# Designing an antibody Fv against a GIY-YIG domain protein

The target is a GIY-YIG domain-containing protein from Gammaproteobacteria: MSDWKNIGMLDESDCDFSNYNNKIGVYKGELDGKLVYVGKATELNNGGYRKRLRDYTRISNSGRNYPAGLKMYRYKSNINISILMVTTVNEAVNLERETIKKLKPKWNNQA

The starting Fv, numbered sequentially along each chain, is: VH: QVQLQQPGTDLVKPGASVKLSCKASGYLIITHFIHWVKQRPGQGLEWIGNIHAELGMINQNEKFKNKATLTVDKSSSTAYMHLSSLTSEDSAVYYCAIRDRNIRYWGQGTTLTVSS VL: DIVMTQSQKFMSTSVGDRVSVTCKASQNINNFLAWYQQKPGQSPKALIYSASNRASGVPDRFTGSGSGTDFTLTISDVQSEDLTEYFCEQYLTTFTTFGGGTKLEIK

Here is the predicted structure of the unmutated complex.
Amino acid sequence: MSDWKNIGMLDESDCDFSNYNNKIGVYKGELDGKLVYVGKATELNNGGYRKRLRDYTRISNSGRNYPAGLKMYRYKSNINISILMVTTVNEAVNLERETIKKLKPKWNNQA
Amino acid sequence: QVQLQQPGTDLVKPGASVKLSCKASGYLIITHFIHWVKQRPGQGLEWIGNIHAELGMINQNEKFKNKATLTVDKSSSTAYMHLSSLTSEDSAVYYCAIRDRNIRYWGQGTTLTVSS
Amino acid sequence: DIVMTQSQKFMSTSVGDRVSVTCKASQNINNFLAWYQQKPGQSPKALIYSASNRASGVPDRFTGSGSGTDFTLTISDVQSEDLTEYFCEQYLTTFTTFGGGTKLEIK
């Protein structure tokens, strides 16, 4: 069974995600223990997890301008982030898809 | 600053119903889950359920599904827990609480006494 | 349901001592563990979150440790105001659960 690693609050002074710079994989967001979103970080050479997660908290919404991204921003002070790191982009893409299918997070699109 | 205000006591008769209130500071009633927790004398804390008004989510301990009903009045920034068909088993301190940035903040609690 | 067990309901100690309160989860809760202090007639007060982080204003003598299933709250240099009750809480899941409590008493 996959072991999720909790890496902190989405918007917290103690968590700048610097340890996950250029790391990739899947993340989940939990609002007060309730799973609400699953996403992936795939930019190996442009920040990886660090960039992806910080896009949810920047003043500009350019990296999060979609319904779930705006919700991540609105509730950012109460969303815990956990990750499953992988080494290839294909692994991240496949793992995200299977995770969404299995867990059916509240804010993900279910086409 | 997080503030959750609850009445200190309530005395009711068996078989009656009661509506316990929790007034939250700021926009907390809208942007956070409001949790309810029961503490009987000499017994630990027992989670009853929570409600998130803006997201329309209610989660509840199955043990309390037919006992407690959770609502929010956004205009008064007040959460309510309605307890029905009261018995002596319902005599307890009832807390409302939130969690913000991993820290749980508690109301002062309402001591409910169900007595003839 | 994740069961949180505090095996000792009462512990005797003296001012100035070091005491450790334990909490065991029935399954892996990672670091989603909080500790509370509750004085008679009062609501719980947060001491520790995320297993080891002190809440704001909590004295350094309170230390949380552990992860997974076994957690410890350590109070070094116990003060008279510390002789009260302590609860753990898991908040990994929406259905949050609490330990039964441990009362520290004067020897």

All structures and binding changes described here are computed predictions, not experimental observations.

## Design 1

Replacing heavy Arg104 with Leu, in CDR-H3, is predicted to be very harmful. The arginine has no lasting contact with the target, yet the variant cannot be placed on the target with confidence. No lost interaction accounts for this, and the starting Fv remains the baseline.

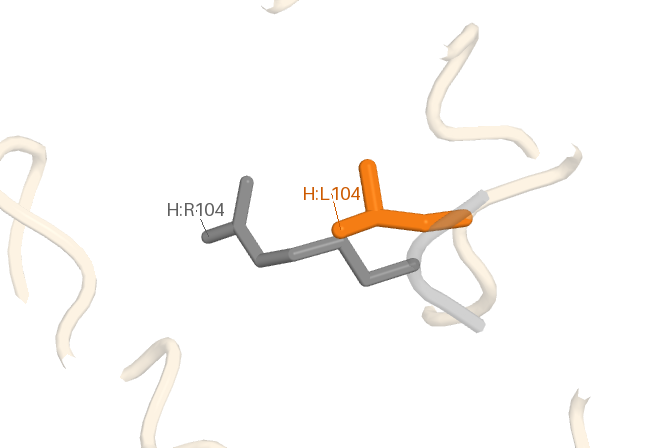
Heavy Arg104 to Leu, with the old side chain gray and the new one orange; target residues, blue in close-ups, are too distant to appear. Dashes in these pictures mark polar contacts in a single prediction; only those that persist from model to model count as bonds in the text.

## Design 2

Heavy Leu55 to Phe, in CDR-H2, is also predicted to be strongly harmful. The leucine rests against the target's Tyr75 and Trp107, whereas the variant has no reliable binding mode. Phenylalanine is just as hydrophobic, so its larger, rigid ring may be the difficulty. Leucine stays.

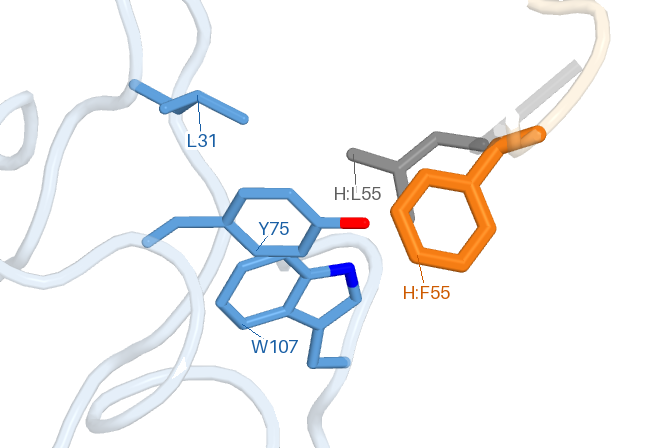
Heavy Leu55 to Phe, overlaid on the baseline pose, with target Leu31, Tyr75 and Trp107.

## Design 3

Heavy Leu55 to Gln is combined with light Thr94 to Asp, in CDR-L3. The predicted effect is very harmful, and neither is kept. Glutamine brings a polar amide to a site beside two aromatic rings, while aspartate puts a charge where threonine hydrogen bonds to the backbone of target Gly33. Either could explain why the complex becomes uncertain.

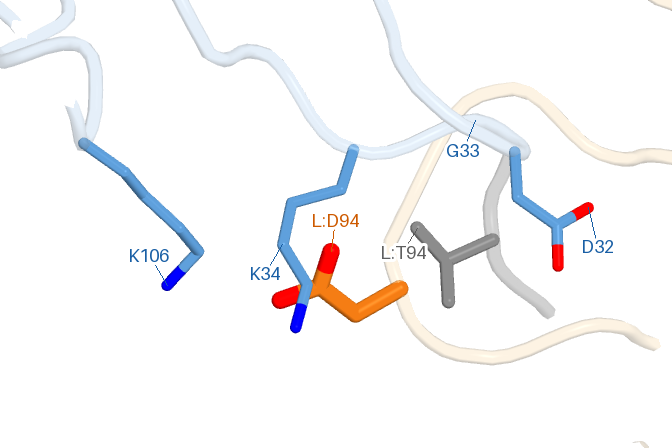
Light Thr94 to Asp, with target Asp32, Gly33, Lys34 and Lys106.

## Design 4

Two CDR-H2 replacements, heavy Met57 to Ile and heavy Ile58 to Leu, are together predicted to be helpful. Ile57 lies against target Lys106, as methionine did, and position 58 has no persistent contact before or after.

The contacts change instead in CDR-H3. Heavy Arg99 gives up a backbone hydrogen bond to target Asn78 and gains a salt bridge with target Asp32, while heavy Asp100 now hydrogen bonds to Asn78. The pair may subtly shift how the Fv sits, though their contributions cannot be separated. Both enter the baseline.

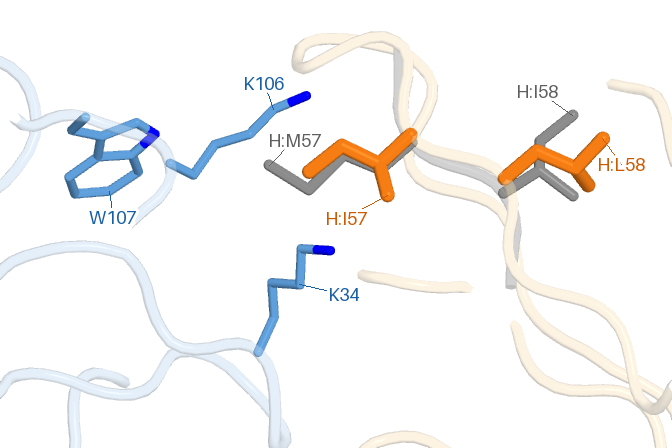
Heavy Met57 to Ile and Ile58 to Leu, with target Lys34, Lys106 and Trp107.

## Design 5

Light Asn31 to His, in CDR-L1, and light Leu92 to Phe, in CDR-L3, are predicted to be highly harmful as a pair. In the baseline, Asn31 only grazes target Asn6, and Leu92 brushes target Glu30 and Gly33. Two new rings might crowd this edge, but such faint contacts say little about why no dependable complex emerges. Both are discarded.

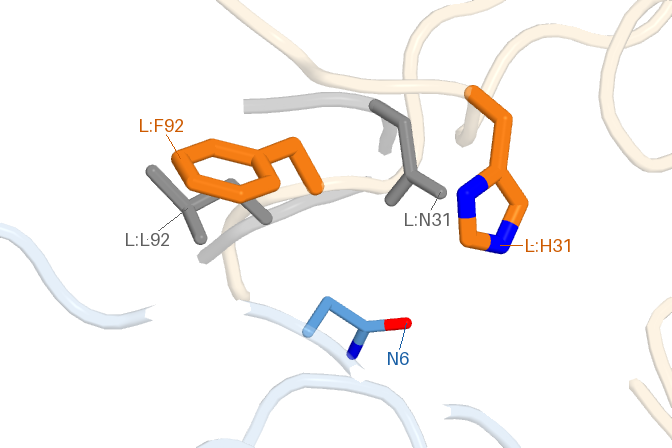
Light Asn31 to His and Leu92 to Phe, with target Asn6.

## Design 6

This design changes heavy Phe33 to Trp, in CDR-H1, and light Phe32 to Trp, in CDR-L1. It is predicted to be very harmful and is dropped. Heavy Phe33 covers target Leu31, Asp32 and Lys34, and light Phe32 lies on target Asn6 and Asn80. The variant has no clear placement, perhaps because one or both sites lack room for an indole ring.

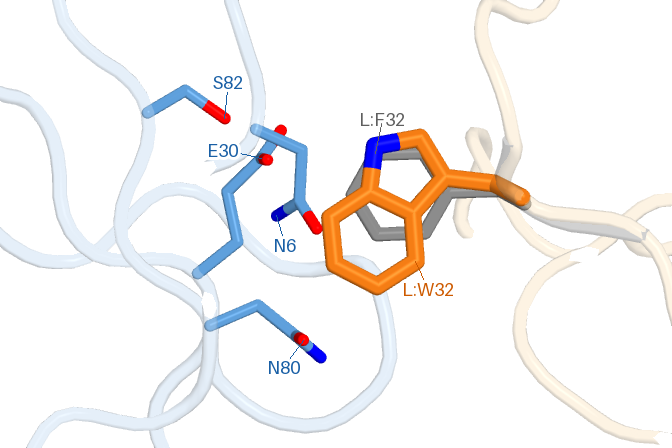
Light Phe32 to Trp, overlaid on the baseline pose, with target Asn6, Glu30, Asn80 and Ser82.

## Design 7

On its own, heavy Phe33 to Ile is predicted to be severely harmful. No convincing arrangement replaces the packing against target Leu31, Asp32 and Lys34. Isoleucine is nonpolar but smaller and branched, which suggests that this surface needs the flat ring. The baseline keeps phenylalanine.

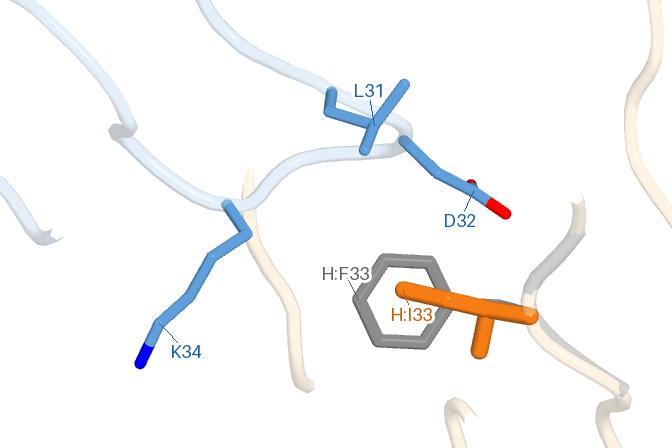
Heavy Phe33 to Ile, overlaid on the baseline pose, with target Leu31, Asp32 and Lys34.

## Design 8

Light Asn30 to Lys, in CDR-L1, is predicted to be very harmful and is not adopted. The asparagine makes only glancing contact with target Trp4, yet the variant's position on the target is unresolved. A long cationic side chain may be unwelcome near target Lys5, but the contacts do not establish a cause.

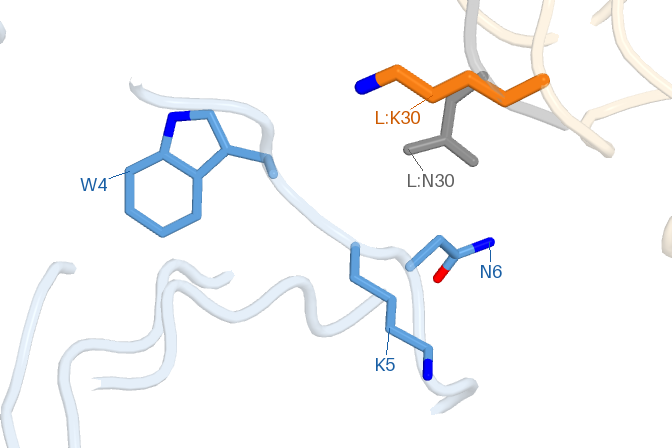
Light Asn30 to Lys, with target Trp4, Lys5 and Asn6.

## Design 9

Heavy Arg104 to Leu returns, now on the baseline containing heavy Ile57 and Leu58. This time it is predicted to be helpful, and it is carried forward.

Neither side chain holds a contact with the target, so the effect is presumably indirect, perhaps through the shape of CDR-H3. Heavy Arg99 adds packing against target Asp32, heavy Arg101 settles against target Met9, and light Asn31 hydrogen bonds to target Asn6. Light Thr94 loses its bond to the target Gly33 backbone. The contrast with design 1 shows that a replacement's predicted value can depend on the rest of the sequence.

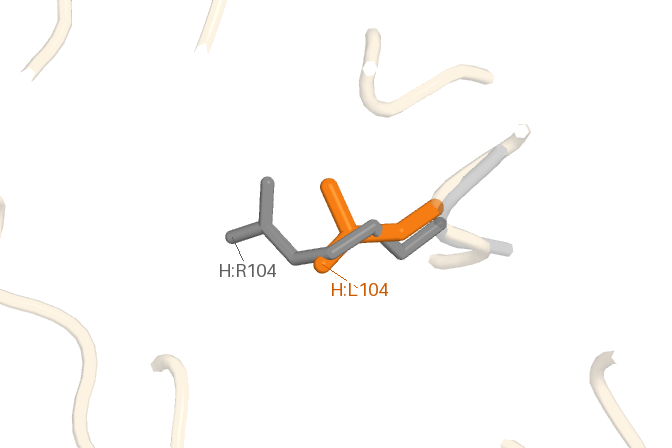
Heavy Arg104 to Leu, with no target residue near enough to be shown.

## Design 10

Heavy His35 to Gly, in CDR-H1, accompanies heavy His52 to Phe, in CDR-H2. The combination is predicted to be very harmful, leaving the baseline unchanged. Glycine cannot supply the hydrogen bond from His35 to target Asp32, and phenylalanine enlarges the ring that meets target Tyr75. The missing bond plausibly explains the loss of a defined complex, but neither replacement is isolated.

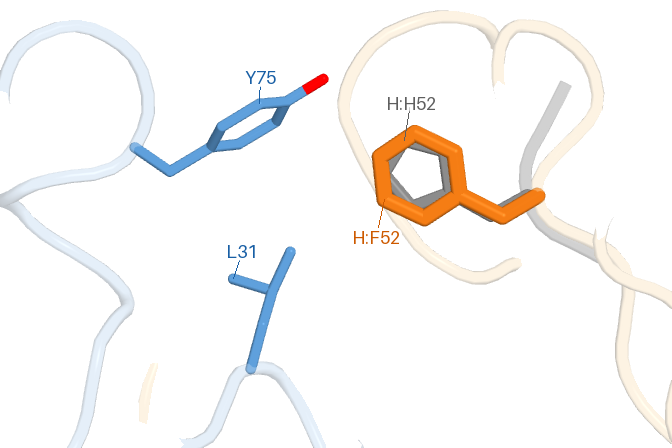
Heavy His52 to Phe, overlaid on the baseline pose, with target Leu31 and Tyr75.

## Design 11

Changing heavy Glu54 to Met, in CDR-H2, is predicted to be strongly harmful. The glutamate grips a target helix through a salt bridge with Arg74 and a hydrogen bond to Tyr75. Methionine has similar reach but no carboxylate, which probably explains why the variant finds no reliable placement. Glutamate is retained.

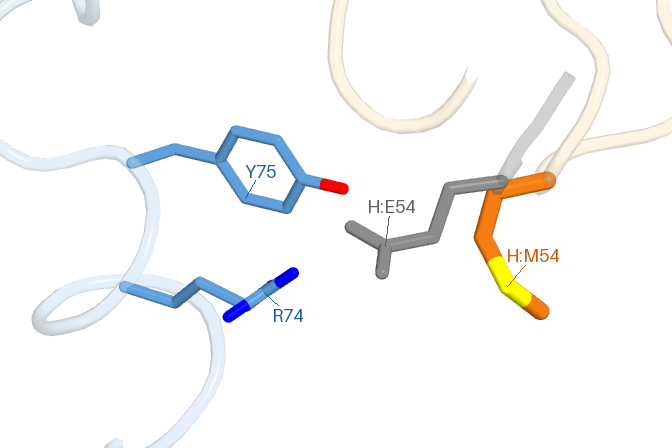
Heavy Glu54 to Met, overlaid on the baseline pose, with target Arg74 and Tyr75.

## Design 12

For light Phe32 to Asn, the prediction is very harmful, so the ring stays. Phenylalanine spans target Asn6 and Asn80, both in strands, whereas the variant yields no trustworthy complex. Although these partners are polar, their flat amides can lie against an aromatic face, and a small asparagine probably cannot cover both.

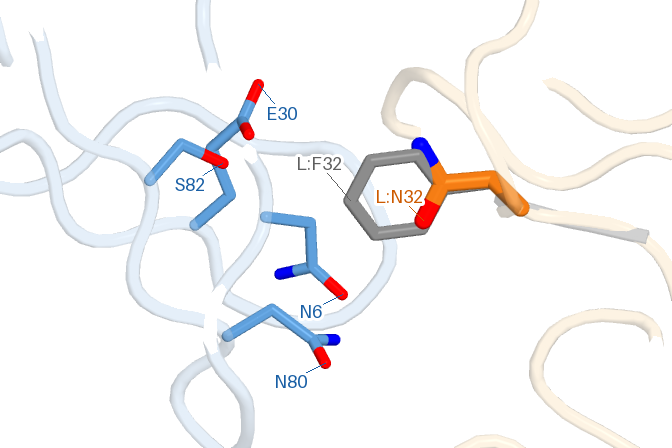
Light Phe32 to Asn, overlaid on the baseline pose, with target Asn6, Glu30, Asn80 and Ser82.

## Design 13

Heavy His52 to Asn is predicted to be harmless, performing about as well as the baseline. Histidine packs against target Tyr75, while asparagine makes no consistent contact. That packing therefore seems dispensable, possibly because heavy Glu54 and Leu55 also engage the tyrosine. With no clear gain, histidine remains.

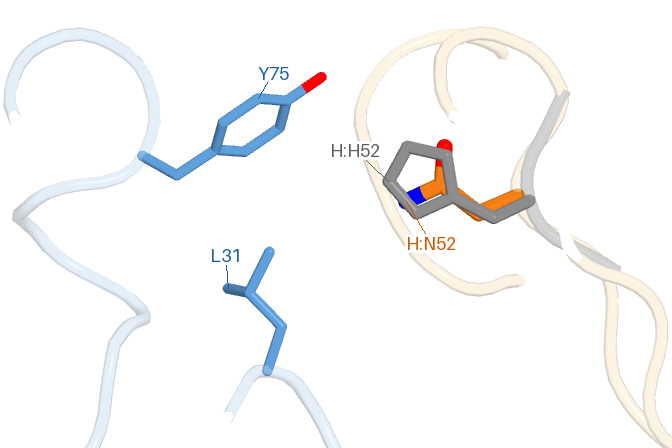
Heavy His52 to Asn, with target Leu31 and Tyr75.

## Design 14

Heavy Asp100 to Glu, in CDR-H3, is paired with light Leu92 to Phe. Together they are predicted to be harmless but no improvement, and neither is carried forward. The longer carboxylate side chain preserves the hydrogen bond to target Asn78. Phe92 skims target Gly33 but no longer Glu30, and light Thr94 gains packing on Gly33. This tolerance casts suspicion on light His31 in design 5, although the backgrounds differ.

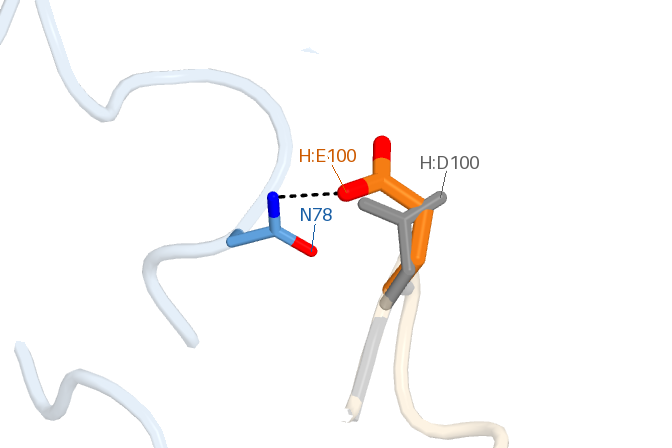
Heavy Asp100 to Glu, with target Asn78.

## Design 15

Light Phe32 to Tyr is predicted to be harmful, though less so than asparagine at this position. Tyrosine still packs against target Asn80, but a hydrogen bond replaces the packing against target Asn6. The new bond apparently does not repay the lost contact or the cost of taking a hydroxyl out of water. The baseline is unchanged.

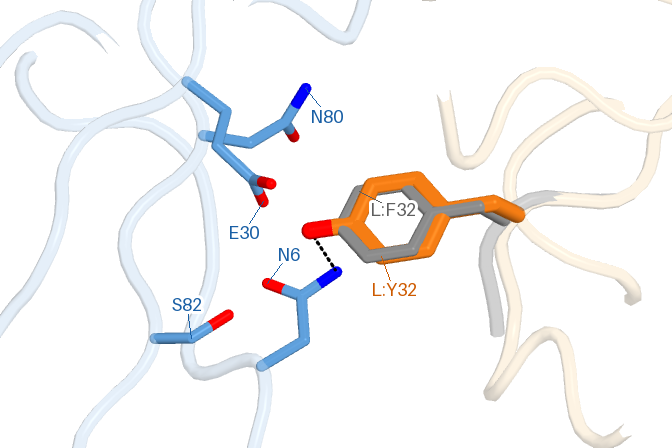
Light Phe32 to Tyr, with target Asn6, Glu30, Asn80 and Ser82.

## Design 16

Heavy Leu55 to Asn is predicted to be very harmful and is set aside. In this baseline, leucine contacts target Tyr75, Lys106 and Trp107, but the variant has no well-defined binding mode. Asparagine is roughly similar in shape yet polar. Taken with design 2, this suggests that the site needs both hydrophobicity and moderate size.

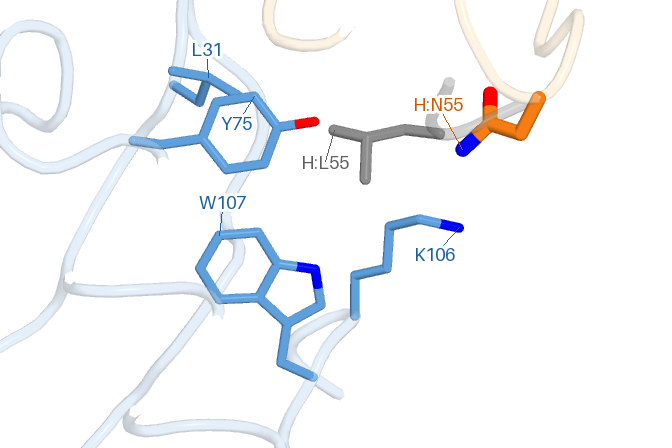
Heavy Leu55 to Asn, overlaid on the baseline pose, with target Leu31, Tyr75, Lys106 and Trp107.

## Design 17

Heavy Thr31 to Val, in CDR-H1, is made with heavy Arg99 to Glu, in CDR-H3. A large harmful effect is predicted, and neither is retained. Thr31 merely brushes target Arg74 and Tyr75, whereas Arg99 packs against target Asp32 and forms a salt bridge with it. Placing one acid beside another is the likelier reason the complex becomes uncertain, although valine may contribute.

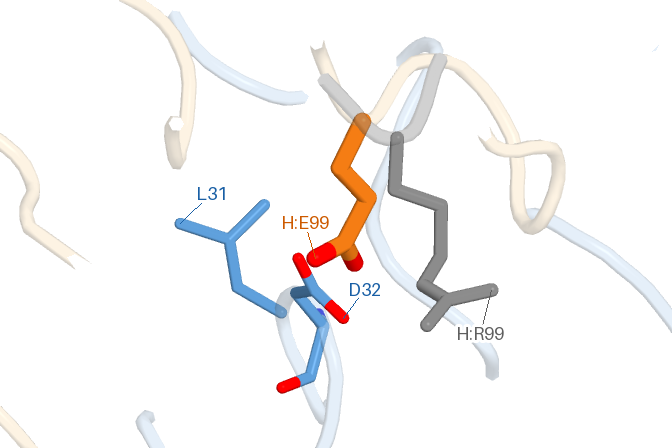
Heavy Arg99 to Glu, overlaid on the baseline pose, with target Leu31 and Asp32.

## Design 18

Heavy Leu55 to Tyr with light Thr94 to His is predicted to be highly harmful, so the baseline stands. Leu55 nestles against target Tyr75, Lys106 and Trp107, and Thr94 now rests on target Lys34. With rings at both positions, no credible complex appears. Crowding at position 55 would agree with design 2, but the histidine could share responsibility.

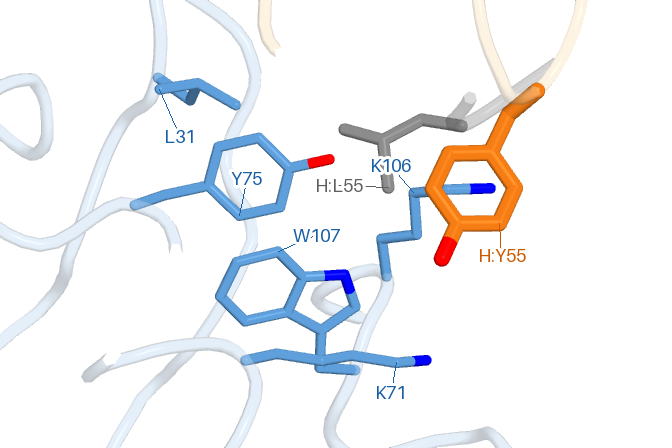
Heavy Leu55 to Tyr, overlaid on the baseline pose, with target Tyr75, Lys106 and Trp107.

## What the target wants from a binder

The best sequence is design 9, which carries heavy Met57 to Ile, Ile58 to Leu and Arg104 to Leu. It has a confidently modelled interface and is predicted to bind far better than the starting Fv.

Its sequence is: VH: QVQLQQPGTDLVKPGASVKLSCKASGYLIITHFIHWVKQRPGQGLEWIGNIHAELGILNQNEKFKNKATLTVDKSSSTAYMHLSSLTSEDSAVYYCAIRDRNILYWGQGTTLTVSS VL: DIVMTQSQKFMSTSVGDRVSVTCKASQNINNFLAWYQQKPGQSPKALIYSASNRASGVPDRFTGSGSGTDFTLTISDVQSEDLTEYFCEQYLTTFTTFGGGTKLEIK

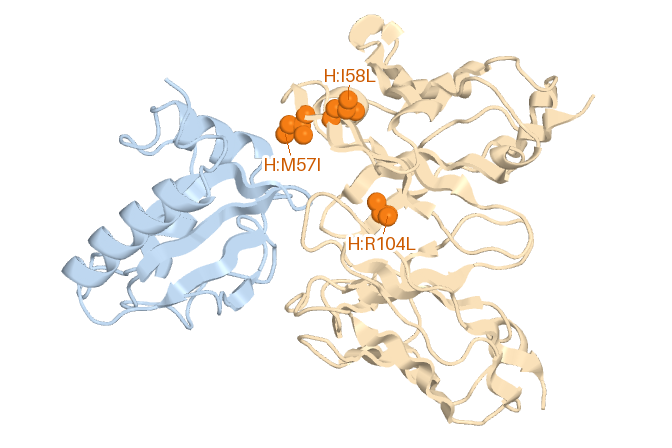
The final complex, with the target pale blue, the binder pale orange and the replaced side chains as orange spheres.

The predictions favor complementary charges at two sites: heavy Glu54 against target Arg74, and heavy Arg99, supported by heavy His35, against target Asp32. They favor a medium-sized aliphatic side chain, leucine, at heavy 55 against target Tyr75, Lys106 and Trp107. Phenylalanine is preferred at heavy 33, over target Leu31 and Asp32, and at light 32, over target Asn6 and Asn80.

Hydrogen bonds complete the modelled interface, from heavy Asp100, Arg101 and Asn102 to target Asn78 and Asn80, and from light Asn30 and Asn31 to target Trp4 and Asn6. Heavy 52, heavy 100 and light 92 tolerate some variation.

The predictions argue against removing the paired charges, putting polar or aromatic side chains at heavy 55, replacing either phenylalanine, or introducing lysine at light 30. The gains come from aliphatic replacements at or beyond the edge of the interface, at heavy 57 and 58 together and then at heavy 104, where leucine is favored only once that pair is in place.